Substitutions in a minibinder against a Streptomyces resolvase/invertase-type recombinase

A phenylalanine on a loop, just ahead of a helix, sits at the centre of the site addressed here. It belongs to the target, a resolvase/invertase-type recombinase catalytic domain-containing protein from Streptomyces, and faces a helical binder of 79 residues. All structures and binding effects described are computed, and experiments would be needed to confirm them.

Target sequence: MKQISIARVAAADRRVRVGRYTLVDPGGDPADRLAETHTLVRRHGWQAPITTFDSTGMTDPAIRPQIARLYGAICRKEIDGIVAVSRIDISAFHSVYGDTLAAIRSRGGFLALVRSETTL

Starting binder sequence: SRSFKEVLEIIDRLISELKKAIKRRDVREGRELVKEIKKYLKELKGIKSDEKYLIRAAAKYAEWMIREYEKMKAEVEAS

The two are predicted to dock like this:
Amino acid sequence: MKQISIARVAAADRRVRVGRYTLVDPGGDPADRLAETHTLVRRHGWQAPITTFDSTGMTDPAIRPQIARLYGAICRKEIDGIVAVSRIDISAFHSVYGDTLAAIRSRGGFLALVRSETTL
Amino acid sequence: SRSFKEVLEIIDRLISELKKAIKRRDVREGRELVKEIKKYLKELKGIKSDEKYLIRAAAKYAEWMIREYEKMKAEVEAS
């Protein structure tokens, strides 16, 4: 296994890339919540090559087409993680949220929230 | 009275059990779980309005799960 210089990786050549994500009801407007995800991206100096949303309403994340797209992007190393406003973009329920977090992490990705897990 | 967080945790556990009952095609257990979920959703809706958006989201997901149960029940009864 090749040893990679941590200092060189940390210093330089690769910025974190994320998908910005929100959930809305059918017919809902994602704009304000998506704009809010941009604040976190700017704060960290990340890149956001994908910005998307699901308009399914509060269904299981496992059946949401745009979350599935982001999982694929993580698997293909196009992004490193997902940025959402709050856990409600995933689920109000800890069990569903935990399953989704595990699905992201098992693919080598991360989930970052603009708001704390206890806030909408 | 129970806090918003406590009620939400109860509903969360009930939903987890309902998913298992649906997978096992257990119509009777699922029916009892749906009754309990509806009871605690009513309690949740009676708690302080500052959490209106979270309550609405929780109710929508719970209602979707109940519909998934009704689909399974219909399939079992048709076979």

In the starting model, binder helices 1 and 3 surround target Phe93 with Leu8, Ile11, Asp12, Ile15, Ala58 and Tyr61. Farther out, binder Lys19 pairs with target Asp60, and binder Arg56 and Lys60 pair with target Asp25. Each trial makes a substitution in the binder and is compared with the best design so far.

Trial 1 makes Y61R in helix 3, where the tyrosine lies against target Met58, Thr59, Asp60, Phe93 and Val96 and hydrogen-bonds to Asp60. The variant scores below the starting design, and the model cannot place it reliably on the target. A flexible, charged arginine is probably a poor replacement for a ring spanning this partly nonpolar surface.

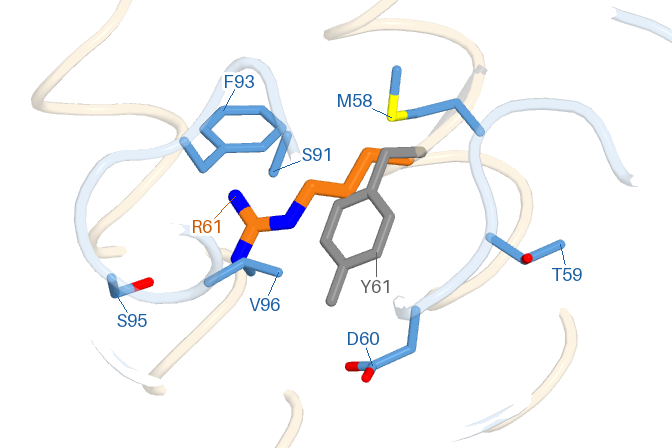
Y61R laid onto the earlier design's pose, with the old side chain gray, the new one orange and target residues, including Met58, Asp60, Phe93 and Val96, blue. Here and below, any dashes link polar atoms that lie close in one sampled model; the description keeps to bonds found in a majority of the models.

In trial 2, A58E replaces a helix 3 alanine that touches target Phe93. The substitution is predicted to impair binding. No dependable arrangement of the complex emerges, plausibly because glutamate brings both bulk and charge into a tight space beside the aromatic ring.

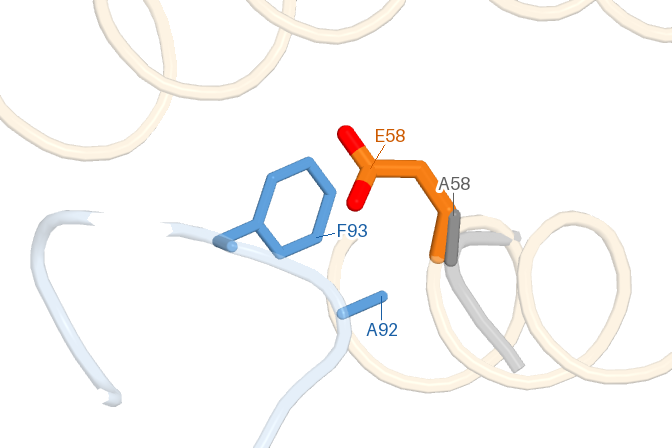
A58E laid onto the earlier design's pose, beside target Ala92 and Phe93.

Trial 3 tests W64F, farther along helix 3, where tryptophan rests on target Asp60 and Ile63. The variant scores level with the starting design and is not kept. Phenylalanine preserves those contacts and also reaches target Thr59, suggesting that a smaller ring is adequate in this background.

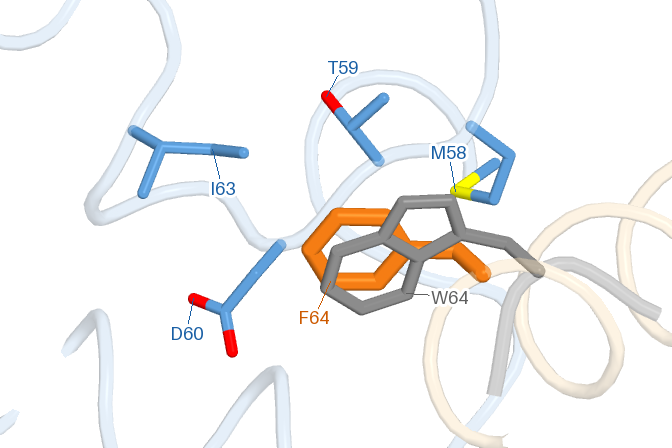
W64F with target Met58, Thr59, Asp60 and Ile63.

Trial 4 reverses a charge in helix 1 with K20E, at a lysine that has no persistent contact with the target. Predicted binding is essentially unchanged, and Lys20 stays. The glutamate likewise finds no partner, and a hydrogen bond that appears between binder Ser16 and target Ser95 brings no evident benefit.

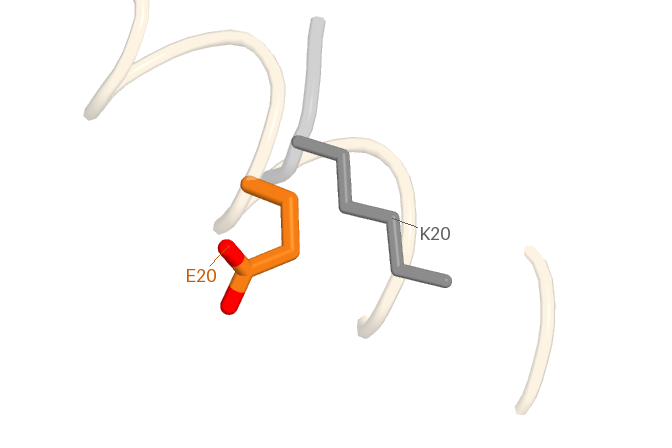
K20E, with no target residue near enough to be drawn.

Trial 5 introduces D12I in helix 1. The aspartate touches target Phe93 and Ser95, and hydrogen-bonds to the backbone of His94 and Ser95 and to the Ser95 side chain. By the model, the variant is less likely to bind, and its position on the target is uncertain. Target His94 and Ser95 begin a helix, where exposed backbone NH groups typically welcome a carboxylate, so isoleucine's inability to accept such bonds is a likely cause.

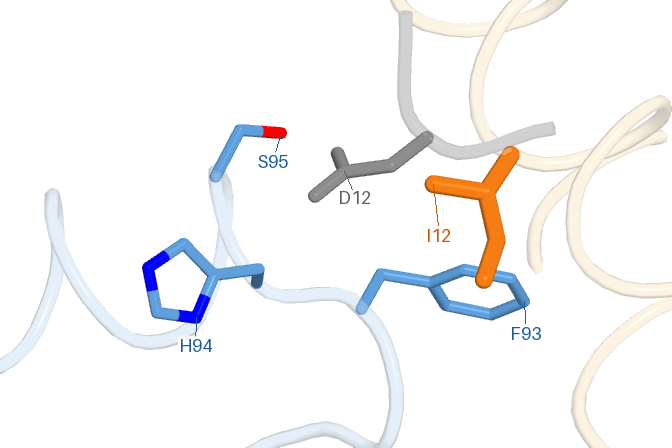
D12I with target Phe93, His94 and Ser95.

Trial 6 makes F4L near the start of helix 1, where the phenylalanine makes no lasting contact with the target. This variant scores above the starting design and becomes the best design so far. Leucine makes no lasting contact either, so the contacts do not explain the gain.

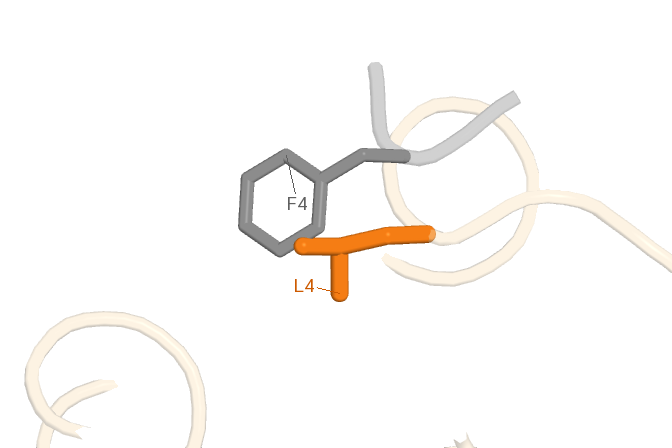
F4L, with no target residue within drawing distance.

With Leu4 in place, trial 7 tests D12N at the aspartate that bonds to target His94 and Ser95. It is predicted to impair binding. Asparagine still touches target Phe93 and hydrogen-bonds to Ser95, but the bonds to the target backbone disappear. Because the two side chains are nearly the same size, the result points to the carboxylate itself.

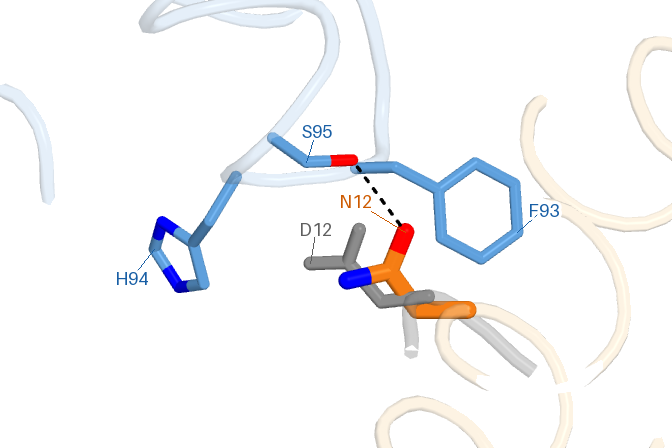
D12N beside target Phe93, His94 and Ser95.

Trial 8, D12M, puts methionine in place of the same aspartate at the start of the target helix. The variant scores far below the best design so far, and the model settles on no trustworthy pose. Methionine is flexible and could suit an aromatic neighbour, but it presumably cannot satisfy the backbone groups that aspartate engages.

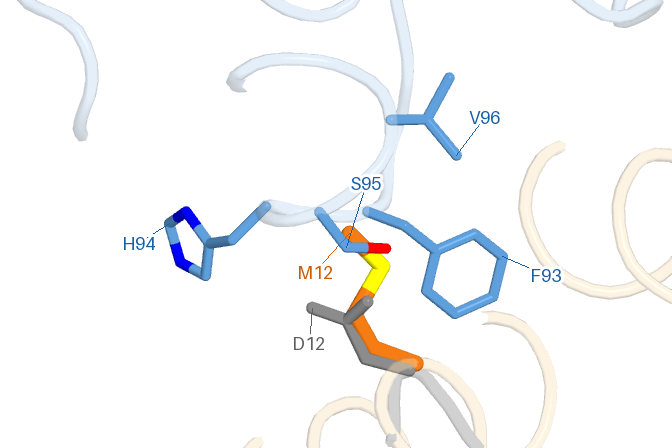
D12M laid onto the earlier design's pose, with target Phe93, His94, Ser95 and Val96.

In trial 9, D12V exchanges that aspartate, with its contacts to target Phe93, His94 and Ser95, for a small branched residue. The model finds this variant much less likely to bind and cannot position it with confidence. As with isoleucine and methionine, the likely problem is a nonpolar side chain facing hydrogen-bond donors.

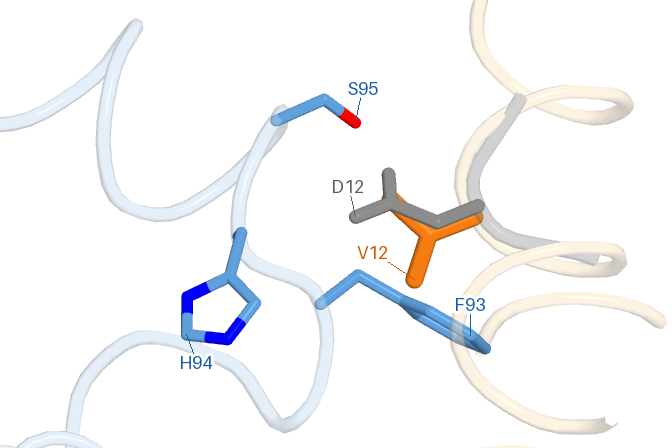
D12V laid onto the earlier design's pose, with target Phe93, His94 and Ser95.

Trial 10 makes A58L at the alanine lying against target Phe93. The variant scores below the best design so far and has no well-defined binding mode. Since nonpolar leucine and charged glutamate both fare poorly here, limited room is the simplest shared explanation.

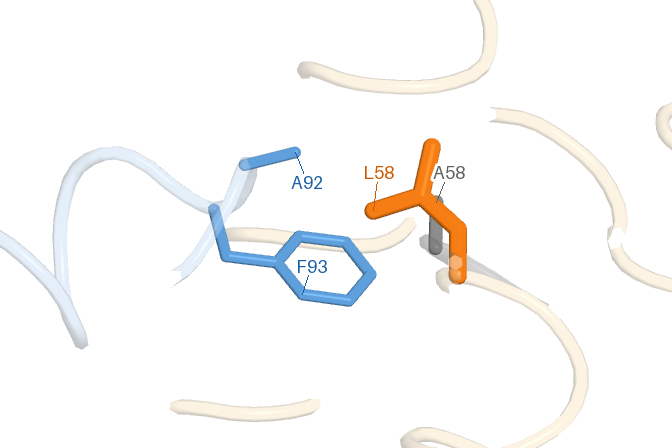
A58L with target Ala92 and Phe93.

Trial 11 tests I15L in helix 1, where isoleucine also contacts target Phe93. The substitution is predicted to improve binding greatly and is carried forward. Leucine touches the same ring. Elsewhere, binder Arg56 regains the salt bridge to target Asp25 seen in the starting model, and binder Asp12 stops packing against target Ser95. Moving the side-chain branch away from the backbone may suit both the helix and the fit around Phe93, although the contacts alone hardly account for so large a gain.

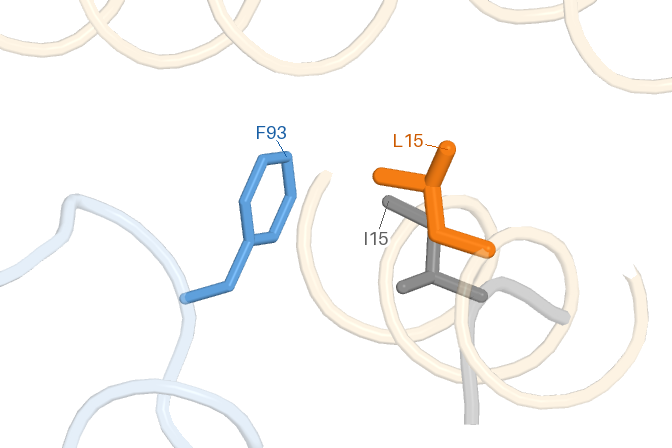
I15L next to target Phe93.

In trial 12, Y53E replaces a helix 3 tyrosine that leans on target Ile88. The variant scores far above the best design so far and takes its place. Glutamate keeps the Ile88 contact and forms salt bridges with target Arg33 and Arg115. Binder Leu4, Lys5 and Glu51 now meet target Leu120, while binder Arg56 loses its salt bridge to target Asp25 and binder Tyr61 its hydrogen bond to target Asp60. The gain probably comes from matching a basic patch whose charge tyrosine could not complement.

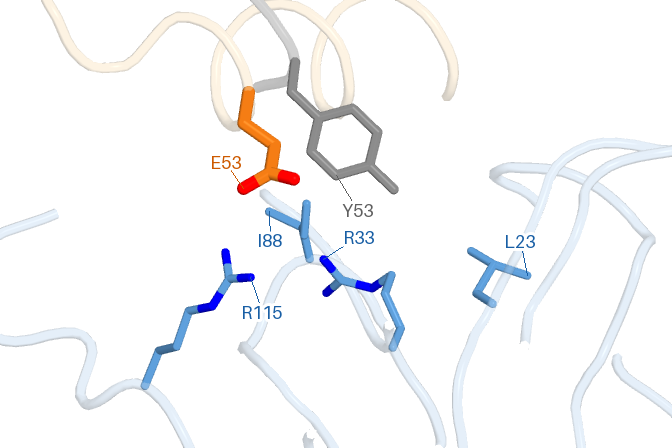
Y53E with target Leu23, Arg33, Ile88 and Arg115.

Trial 13 makes W64S at the tryptophan that now covers target Thr59, Asp60 and Ile63. By the model, binding becomes far less likely. Serine hydrogen-bonds to the backbone of target Met58 but gives up the ring's packing, and the new bond apparently cannot repay the loss of that broad surface.

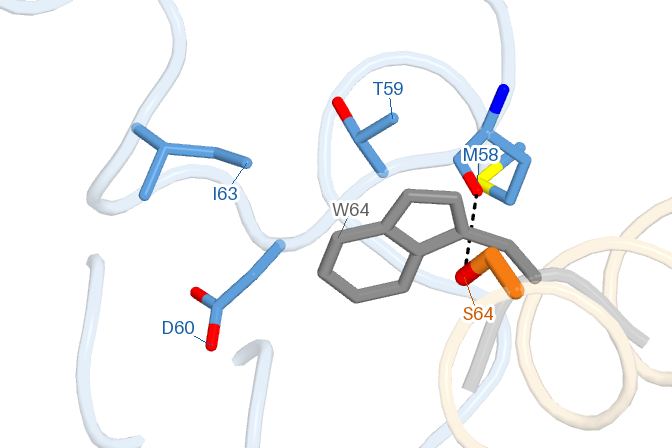
W64S beside target Met58, Thr59, Asp60 and Ile63.

Trial 14 introduces A57V at a helix 3 alanine in contact with target Ile88. It is predicted to impair binding severely. Valine touches target Met58 as well as Ile88, and the polar links from binder Arg56 to target Asp25 and from binder Tyr61 to target Asp60 return. However, binder Leu4, Lys5 and Glu51 all part from target Leu120. The extra bulk may shift how the binder sits, adding a local contact at the expense of distant ones.

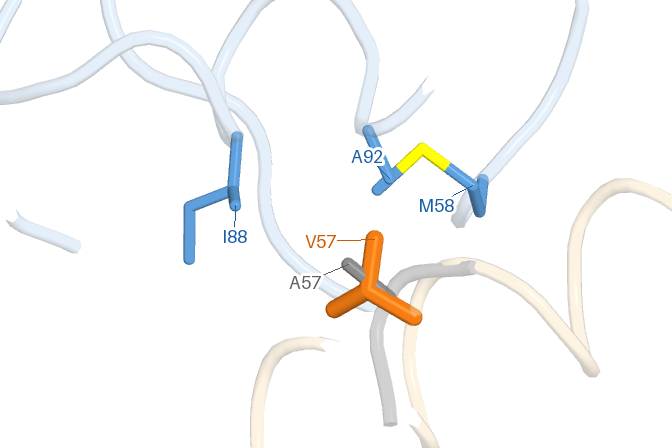
A57V with target Met58, Ile88 and Ala92.

Trial 15 applies W64F to the design carrying F4L/I15L/Y53E, in which the tryptophan lies over target Thr59, Asp60 and Ile63. The variant scores below the best design so far. Phenylalanine reaches the same residues, and binder Tyr61 recovers its hydrogen bond to target Asp60, so no lost contact explains the result. The same substitution is neutral in trial 3, and the larger indole may matter more once the rest of the interface has changed.

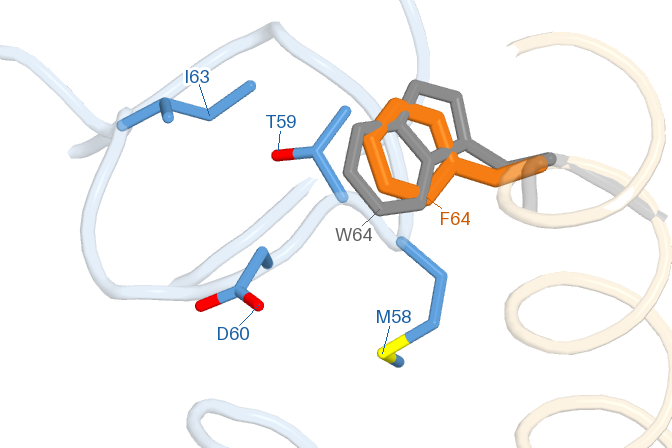
W64F shown against target Met58, Thr59, Asp60 and Ile63.

In trial 16, E29R reverses the charge of a helix 2 glutamate with no regular partner on the target. The variant is about as likely to bind, by the model, and is not retained. Arginine also stays clear of the target, which probably explains the indifference.

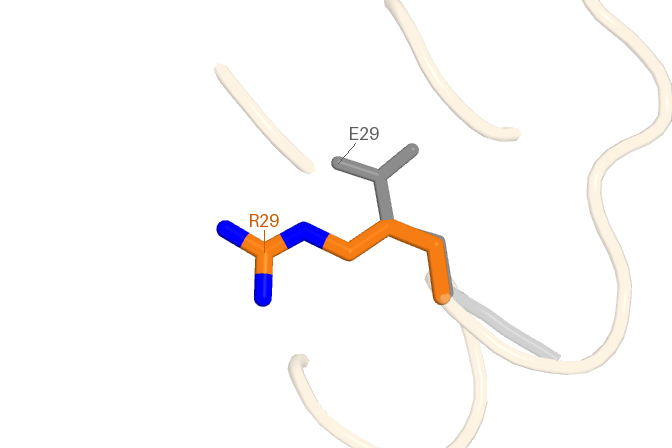
E29R, with no target residue close enough to show.

Trial 17 tests D12H, with the aspartate touching target Phe93 and Ser95 and hydrogen-bonding to His94 and Ser95. The variant scores far below the best design so far. Histidine keeps only the Phe93 contact. Nearby, binder Ile11 separates from target Phe93, binder Lys60 trades packing on target Met58 for Asp25, and binder Tyr61 leaves target Val96 while bonding to Asp60. Although polar, the imidazole seems to lack the shape and negative charge suited to the start of the target helix.

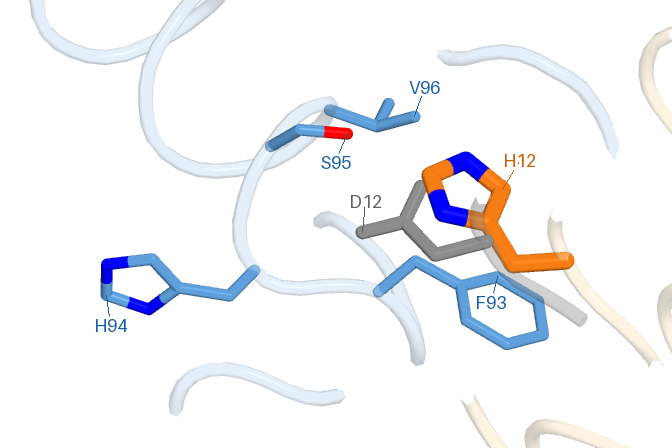
D12H with target Phe93, His94, Ser95 and Val96.

Trial 18 makes K5R in helix 1, where lysine rests against target Leu120. Predicted binding stays about the same, and Lys5 is kept. Arginine maintains that contact and adds hydrogen bonds to the backbone and side chain of target Thr119. Such bonds at the edge of an interface may do little more than replace bonds to water.

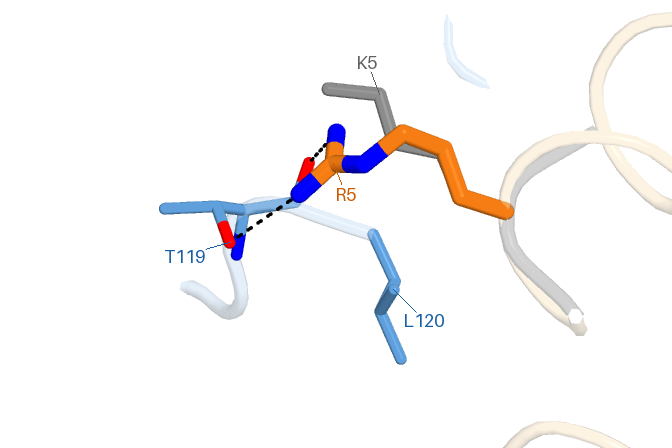
K5R with target Thr119 and Leu120.

The best design overall carries F4L/I15L/Y53E. It scores far above the starting design, and its interface is predicted with confidence.

Final binder sequence: SRSLKEVLEIIDRLLSELKKAIKRRDVREGRELVKEIKKYLKELKGIKSDEKELIRAAAKYAEWMIREYEKMKAEVEAS

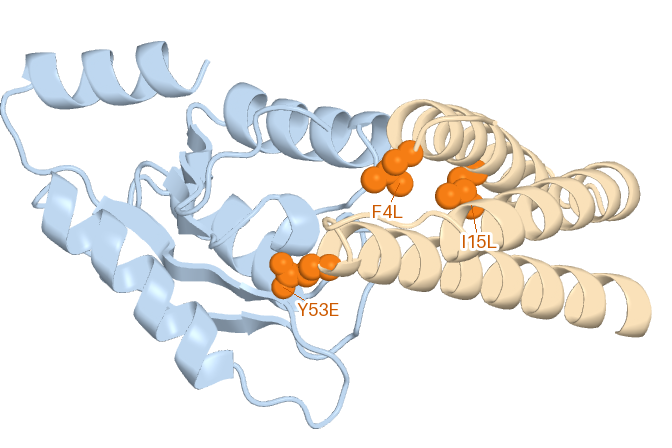
The whole final complex, with the target pale blue, the binder pale orange and the side chains changed by F4L/I15L/Y53E as orange spheres.

The predictions favor a binder that fits closely around target Phe93, with leucine at position 15, alanine at 58 and tyrosine at 61. They favor two acidic anchors on the binder: Asp12, facing the start of the target helix at His94 and Ser95, and Glu53, facing target Arg33 and Arg115. Binder position 57 is better left small against target Ile88, and position 64 calls for a large aromatic side chain, preferably tryptophan, over target Thr59, Asp60 and Ile63. Leucine is preferred to phenylalanine at binder position 4, though the reason is unclear.

The changes to avoid in the binder, by the model, are nonpolar or neutral polar replacements for Asp12, added bulk at 57 or 58, arginine at 61 and loss of the ring at 64. Charge reversals at positions 20 and 29, away from the interface, and extra hydrogen bonds from position 5 at its rim bring no predicted advantage.